Reshaping a minibinder for a MarR family regulator

The binder covers a mostly helical surface on a bacterial DNA-binding regulator of the MarR family. The patch spans two stretches of helix and a short loop, mixing hydrophobic side chains with polar and charged ones. Every structure and outcome here is computed, and none comes from an experiment.

Target sequence: MSKNACMQTIVQIRKLSRFLDKYSKHLDKQYHVTLPQMLCLYEITSRSSMNLTELTKSVNLNNSALTGIVDRLESKGFVKRVKKDADRRTIYLEATEEGISYTAQLMRQMEDDCFFDKDKLSPADLQNILNTLDIIINSLDPDIKKIELE

Starting binder, 67 residues: SARDAFFELMALALDDDVDDAYIRARAEELLREFPGEEDREVVERGLRNALIIARARRRRRRRRRRR

Predicted complex (target, then binder):
Amino acid sequence: MSKNACMQTIVQIRKLSRFLDKYSKHLDKQYHVTLPQMLCLYEITSRSSMNLTELTKSVNLNNSALTGIVDRLESKGFVKRVKKDADRRTIYLEATEEGISYTAQLMRQMEDDCFFDKDKLSPADLQNILNTLDIIINSLDPDIKKIELE
Amino acid sequence: SARDAFFELMALALDDDVDDAYIRARAEELLREFPGEEDREVVERGLRNALIIARARRRRRRRRRRR
């Protein structure tokens, strides 16, 4: 095992994180949606009903950041806040008809405009990458995972 | 996964050469692949959304032809 395995892993992950920030700016410029907005639409559209707390867990963002994203999606007419008869205190999130159509178009475009060069990655390479990412995510220190981000 | 199937069905609706019967047939195949009750609900919701998209697109094409 490399003596510097921890630091080397941190360096590589940071390179990817910085690239995703650039990818998010690219999406914003081309499609007027940031990556966090796209992830929220993906989760809200693919589930039957979802409250803000569930969305926070699904996209791993704090409530403050998500409230702002949801406000913008609602103002664009893609998402609506709904109170259910059985649980009037909880606000649920649902995609509108326009939001459903918009999300379908985004997912199609994302397959054509993904952040990595598909000519350089085989389907087997992609599966290996996903498996490795699962190992990393499942190996994260639970005490550090509990820290809230601002 | 059932979520992958959900978005596959929605993507079919974006193809103007694909009719509702094809989308329904594909959904039937996917329901056999994902027999769990929770997974079936996800696939069925994908079918409903796909048909909504397909019908909205046909309405827009009819309006453009009448211009």

The site takes in target residues from Tyr42 to Ser48 and from Glu97 to Glu111, met by the binder's first and third helices. Each design makes one swap in the binder and is compared with the current lead, initially the starting sequence.

1. Ala56Ile enlarges a third-helix residue that has no steady hold on the target. In which direction does it push predicted binding? Upward, and this design becomes the current lead. Ile56 packs against target Glu97, which also gains a salt bridge from binder Arg55. The larger side chain probably spans a gap that alanine leaves open.

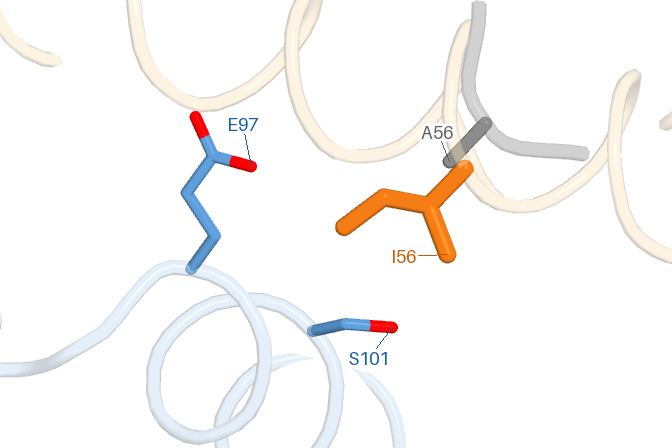
Ala56Ile beside target Glu97 and Ser101, with the old side chain gray, the new one orange and target residues blue. Throughout, dashed lines are the polar contacts of just the one model drawn; the text counts only contacts that most of the models share.

2. Ile53Val shortens a third-helix side chain resting on target Ile100 and Ser101. Could you order it without worrying about losing binding? Yes, binding should hold steady, though the current lead stays. Val53 keeps Ile100 and touches Ala104, while binder Ile56 picks up Ser101, so the packing seems simply to be redistributed.

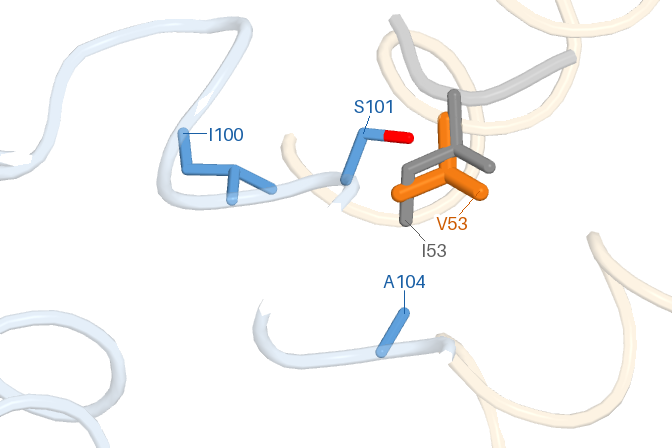
Ile53Val with target Ile100, Ser101 and Ala104.

3. Asn49Leu replaces a third-helix amide that lies against target Ile100. Does this variant lose affinity? Yes, the predicted loss is large, and the swap is dropped. No reliable binding arrangement emerges, so there are no contacts to explain why. A hydrophobic neighbor evidently does not guarantee a welcome for leucine.

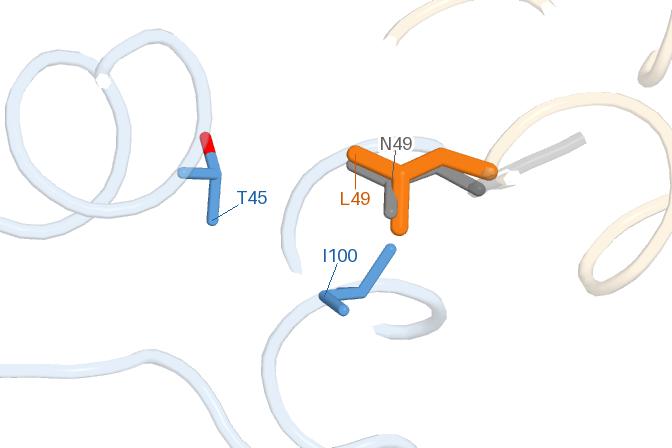
Asn49Leu with target Thr45 and Ile100.

4. Asn49Arg puts a long, positive side chain at the same spot beside target Ile100. Can it be regarded as beneficial? No, it is predicted to be highly detrimental and is discarded. Again the binder cannot be placed with confidence. The position may be sensitive to side-chain shape, but that is only an inference.

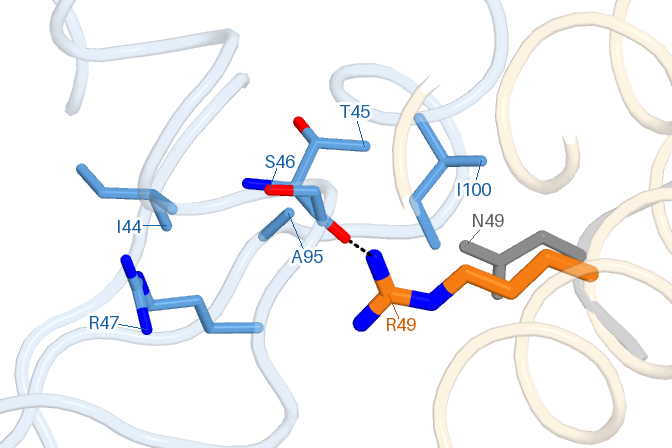
Asn49Arg with target Thr45, Ser46, Arg47 and Ile100.

5. Met10His changes a first-helix residue nestled against target Thr45, Ile100 and Ala104. Which is expected to bind more tightly, this design or the current lead? Neither, so methionine stays. His10 only grazes Ala104, but binder Ile53 now meets Ala104 and Ile56 meets target Ser101, perhaps making up the difference.

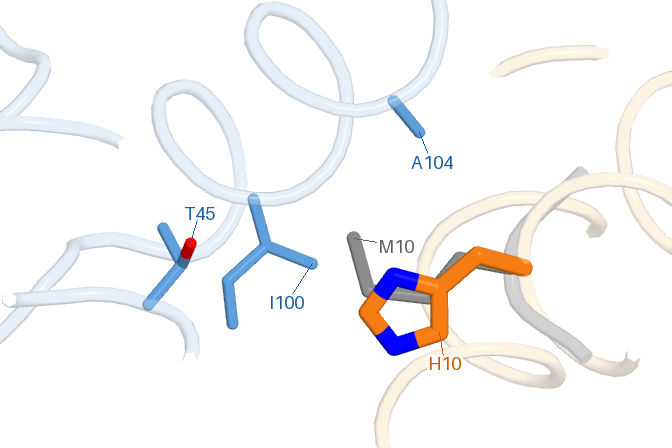
Met10His with target Thr45, Ile100 and Ala104.

6. Ala11Ile adds bulk to a first-helix position with no lasting target contact. Which way does modelled binding move? Upward, and the swap joins Ile56 in the current lead. Ile11 settles against target Met107 and Arg108. Covering methionine and the hydrocarbon stem of arginine likely outweighs the loss of a backbone hydrogen bond between binder Leu14 and Arg108.

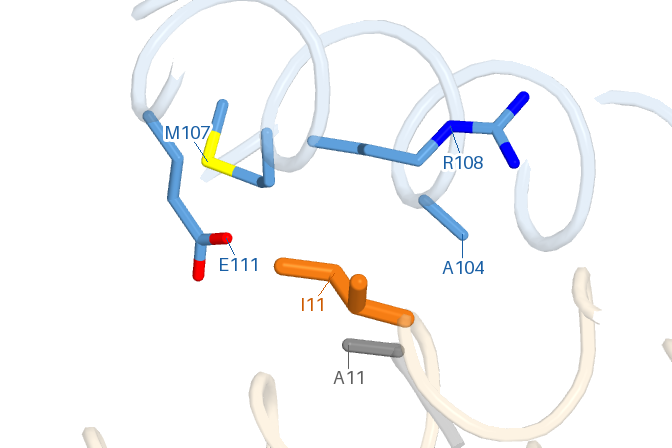
Ala11Ile with target Ala104, Met107, Arg108 and Glu111.

7. Arg3Glu reverses the charge of a first-helix residue that packs on target Tyr42 and Ser46, hydrogen-bonds to Ser46 and forms a salt bridge with Glu43. Is it safe to order? No, binding is predicted to drop, so arginine stays. Glu3 holds none of those contacts, probably because it is shorter and is repelled by Glu43.

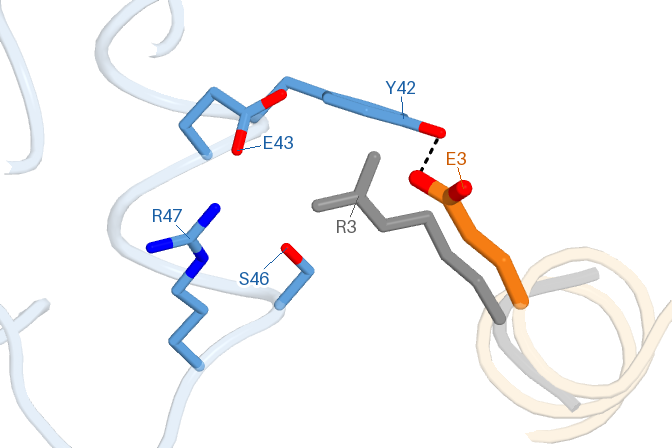
Arg3Glu with target Tyr42, Glu43, Ser46 and Arg47.

8. Arg60Asp reverses a third-helix charge that just brushes target Glu98, Ser101 and Gln105. Does the variant lose affinity? No, predicted affinity is preserved, and the current lead stands. Asp60 has no steady partner, suggesting that those glancing contacts contribute little.

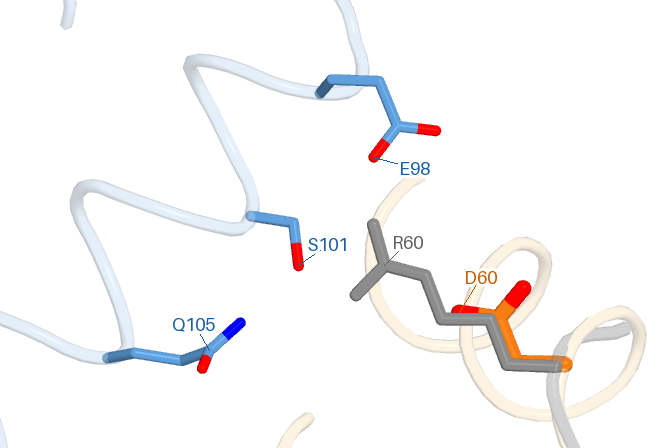
Arg60Asp with target Glu98, Ser101 and Gln105.

9. Phe6Leu removes a first-helix aromatic ring lying on target Thr45 and Ser46. Does it help engage the target? Yes, it is predicted to be beneficial and is carried forward with Ile11 and Ile56. Leu6 packs on Ser46 alone. Binder Asn49 gains a hydrogen bond to the target backbone at Thr45, while binder Arg45 loses its bond to the Ser46 backbone and packs on target Arg47. Leucine may let these neighbors settle more comfortably.

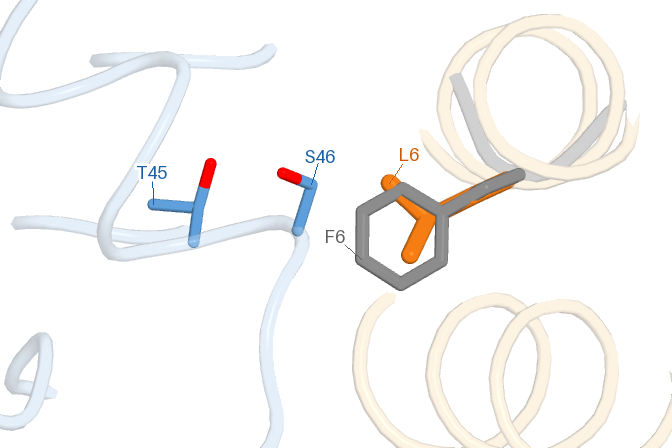
Phe6Leu with target Thr45 and Ser46.

10. Asp17Glu lengthens a loop residue that has no regular contact with the target. Does it or the current lead bind more tightly? They look equivalent in the prediction, and aspartate stays. Glu17 keeps the same charge and likewise finds no partner.

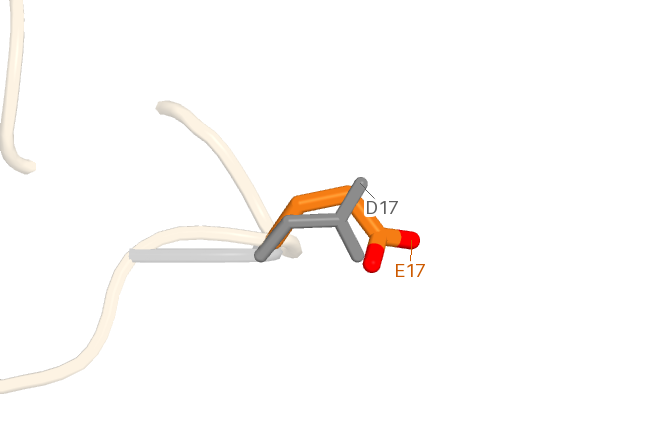
Asp17Glu, with no target residue close enough to draw.

11. Arg58Glu flips a third-helix charge with no steady target partner. Where does it push computed binding? Nowhere, and the swap is left out. Glu58 is also clear of the target, which probably makes its charge unimportant to the interface.

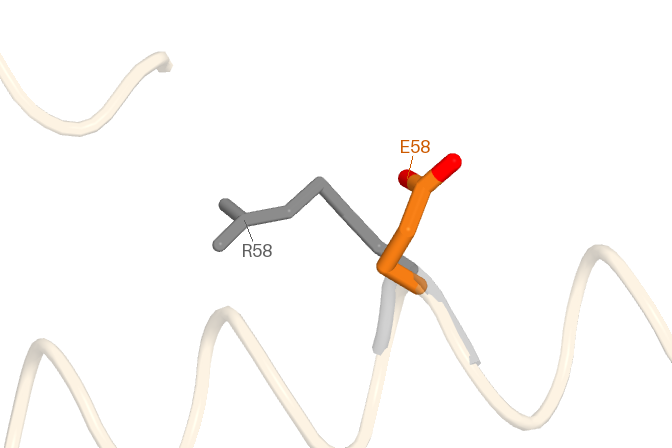
Arg58Glu, with no target residue near enough to show.

12. Arg63Ala trims a residue late in the third helix that does not engage the target. Could you order it without sacrificing binding? Yes, binding is expected to hold, though the current lead is unchanged. Ala63 makes no lasting contact either, so there seems to be little to lose.

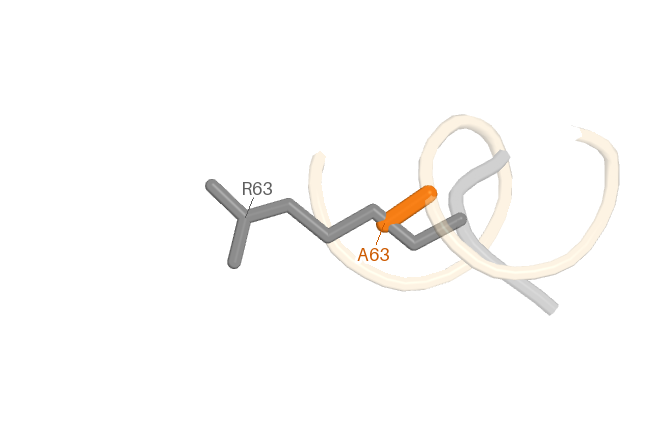
Arg63Ala, with no target residue in drawing range.

13. Arg60Lys alters a residue that, in the current lead, now forms a salt bridge with target Glu98. Is affinity lost? No, modelled affinity is preserved, and arginine remains. Lys60 only skims Glu98. Together with the aspartate result, this suggests the bridge is dispensable.

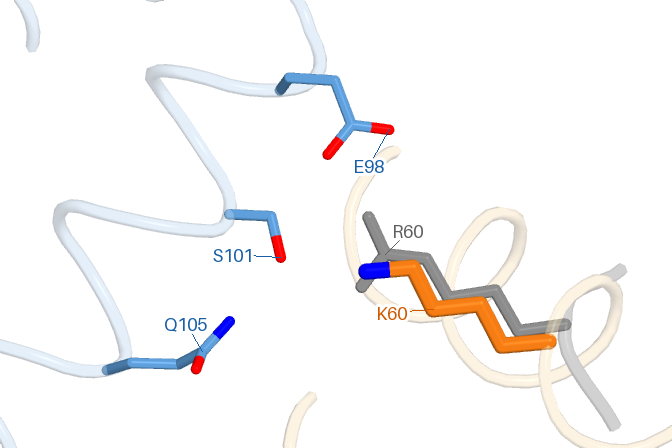
Arg60Lys with target Glu98, Ser101 and Gln105.

14. Leu6Ile moves the branch point of the side chain resting on target Ser46. Can this count as beneficial? No, the prediction makes it detrimental, so leucine stays. Ile6 still touches Ser46, and binder Arg45 regains its hydrogen bond to that residue's backbone, so the contacts do not explain the decline. Branching next to the helix backbone may fit less well here.

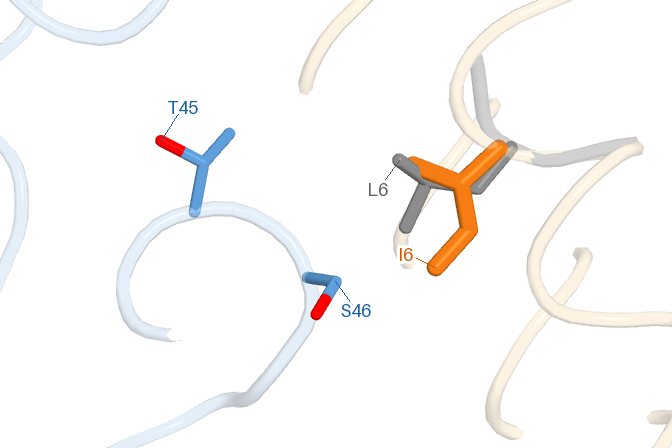
Leu6Ile with target Thr45 and Ser46.

15. Arg45Met removes the charge from a third-helix side chain lying along the target's loop at Arg47 and Ser48. Which should bind more tightly, the variant or the current lead? Neither, and arginine is kept. Met45 covers both residues and adds Ser46, suggesting that a long side chain can do this job with or without a charge.

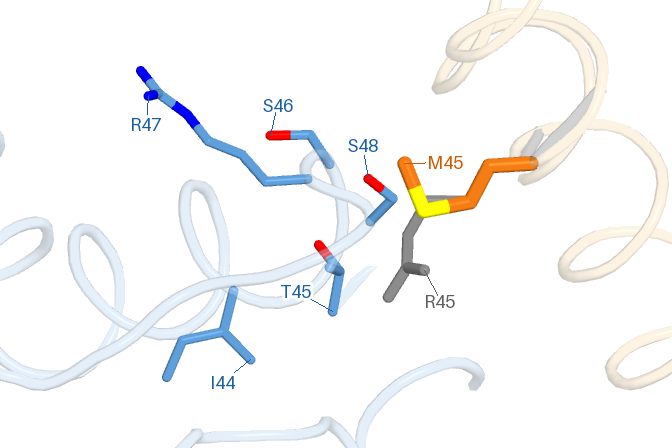
Arg45Met with target Ser46, Arg47 and Ser48.

16. Arg60Thr puts a short, neutral residue in place of the arginine paired with target Glu98. In which direction does predicted binding go? It stays put, as does the current lead. Thr60 has no steady target contact. Positive, negative and neutral side chains have now all proved comparable in the models at this position.

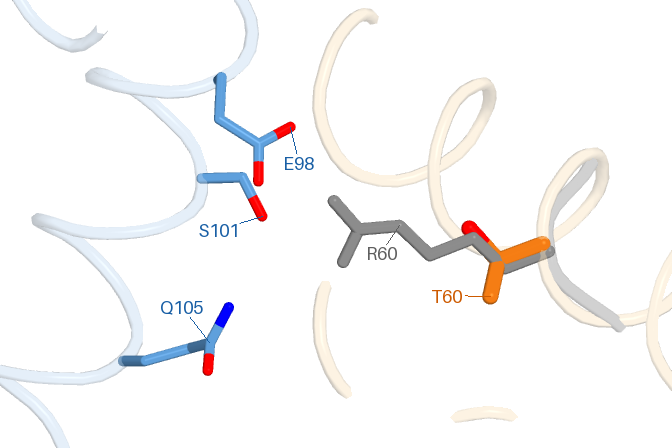
Arg60Thr with target Glu98, Ser101 and Gln105.

17. Asn49Lys replaces the amide that now hydrogen-bonds to the target's Thr45 backbone and packs on Ile100. Can you order it without fear of losing binding? Yes, binding should hold steady, though asparagine stays. Lys49 keeps both contacts and adds a hydrogen bond to the target's Arg47 backbone. Binder Arg45 bonds to the Ser46 backbone again but leaves Ser48. Lysine may fit because it is slender and can donate hydrogen bonds, whereas leucine cannot donate and arginine has a broad tip. Those two were tried in an earlier lead, however, so the comparison is imperfect.

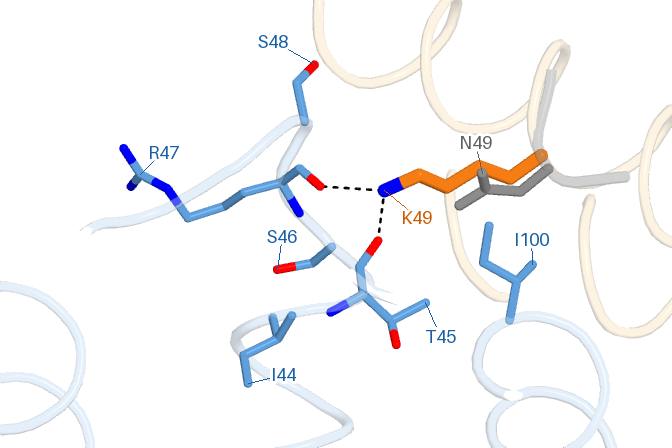
Asn49Lys with target Thr45, Ser46, Arg47, Ser48 and Ile100.

18. Val42Leu enlarges a third-helix residue that only grazes target Ser46. Does this variant lose affinity? No, computed affinity is preserved, and valine stays. Leu42 makes the same faint contact, so its extra carbon apparently covers nothing useful.

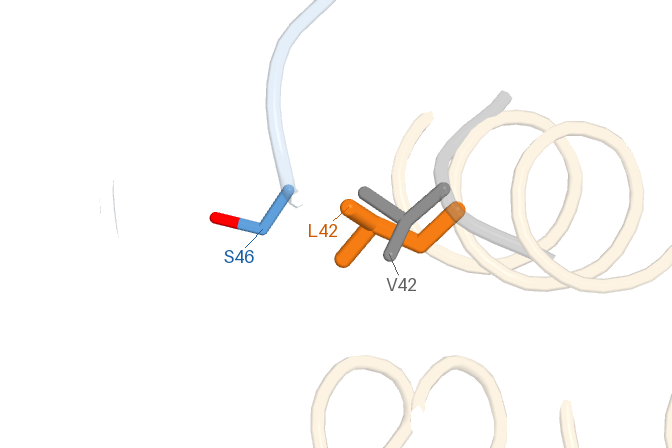
Val42Leu with target Ser46.

The best design overall is the ninth, Phe6Leu/Ala11Ile/Ala56Ile. It is predicted to bind far better than the starting binder, with a confidently modelled interface.

Final sequence: SARDALFELMILALDDDVDDAYIRARAEELLREFPGEEDREVVERGLRNALIIARIRRRRRRRRRRR

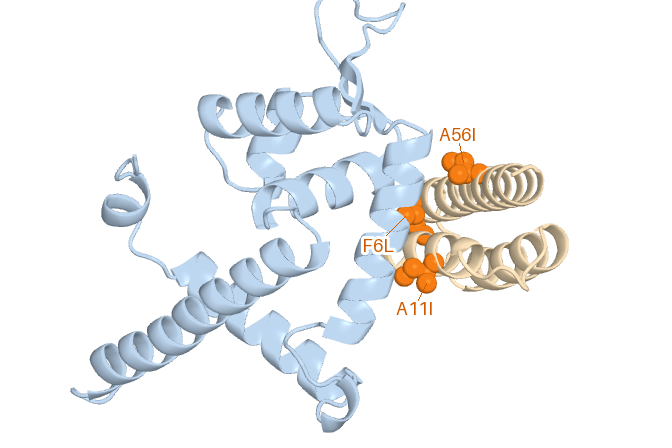
The whole final complex, with the target pale blue, the binder pale orange and the side chains that differ from the start as orange spheres.

So what does this target want from a binder? The predictions favor hydrophobic side chains that reach its helical surface: isoleucine at binder position 11 against target Met107 and Arg108, and at position 56 against Glu97. Binder Phe7, Leu14 and Ile52 also pack at the interface, but go untested, as does the salt bridge from Arg55. Binder Met10 and Ile53 cover the area around target Ile100 and accept histidine and valine, respectively.

Near target Tyr42 to Ser46, the predictions favor arginine at binder position 3, leucine over phenylalanine or isoleucine at 6, and asparagine or lysine at 49, where either can hydrogen-bond to the target backbone. Arginine and methionine serve equally at 45. The swaps at 17, 42, 58, 60 and 63 make little computed difference, even where a salt bridge disappears. The choices to avoid, by these predictions, are glutamate at 3, isoleucine at 6 and, above all, leucine or arginine at 49.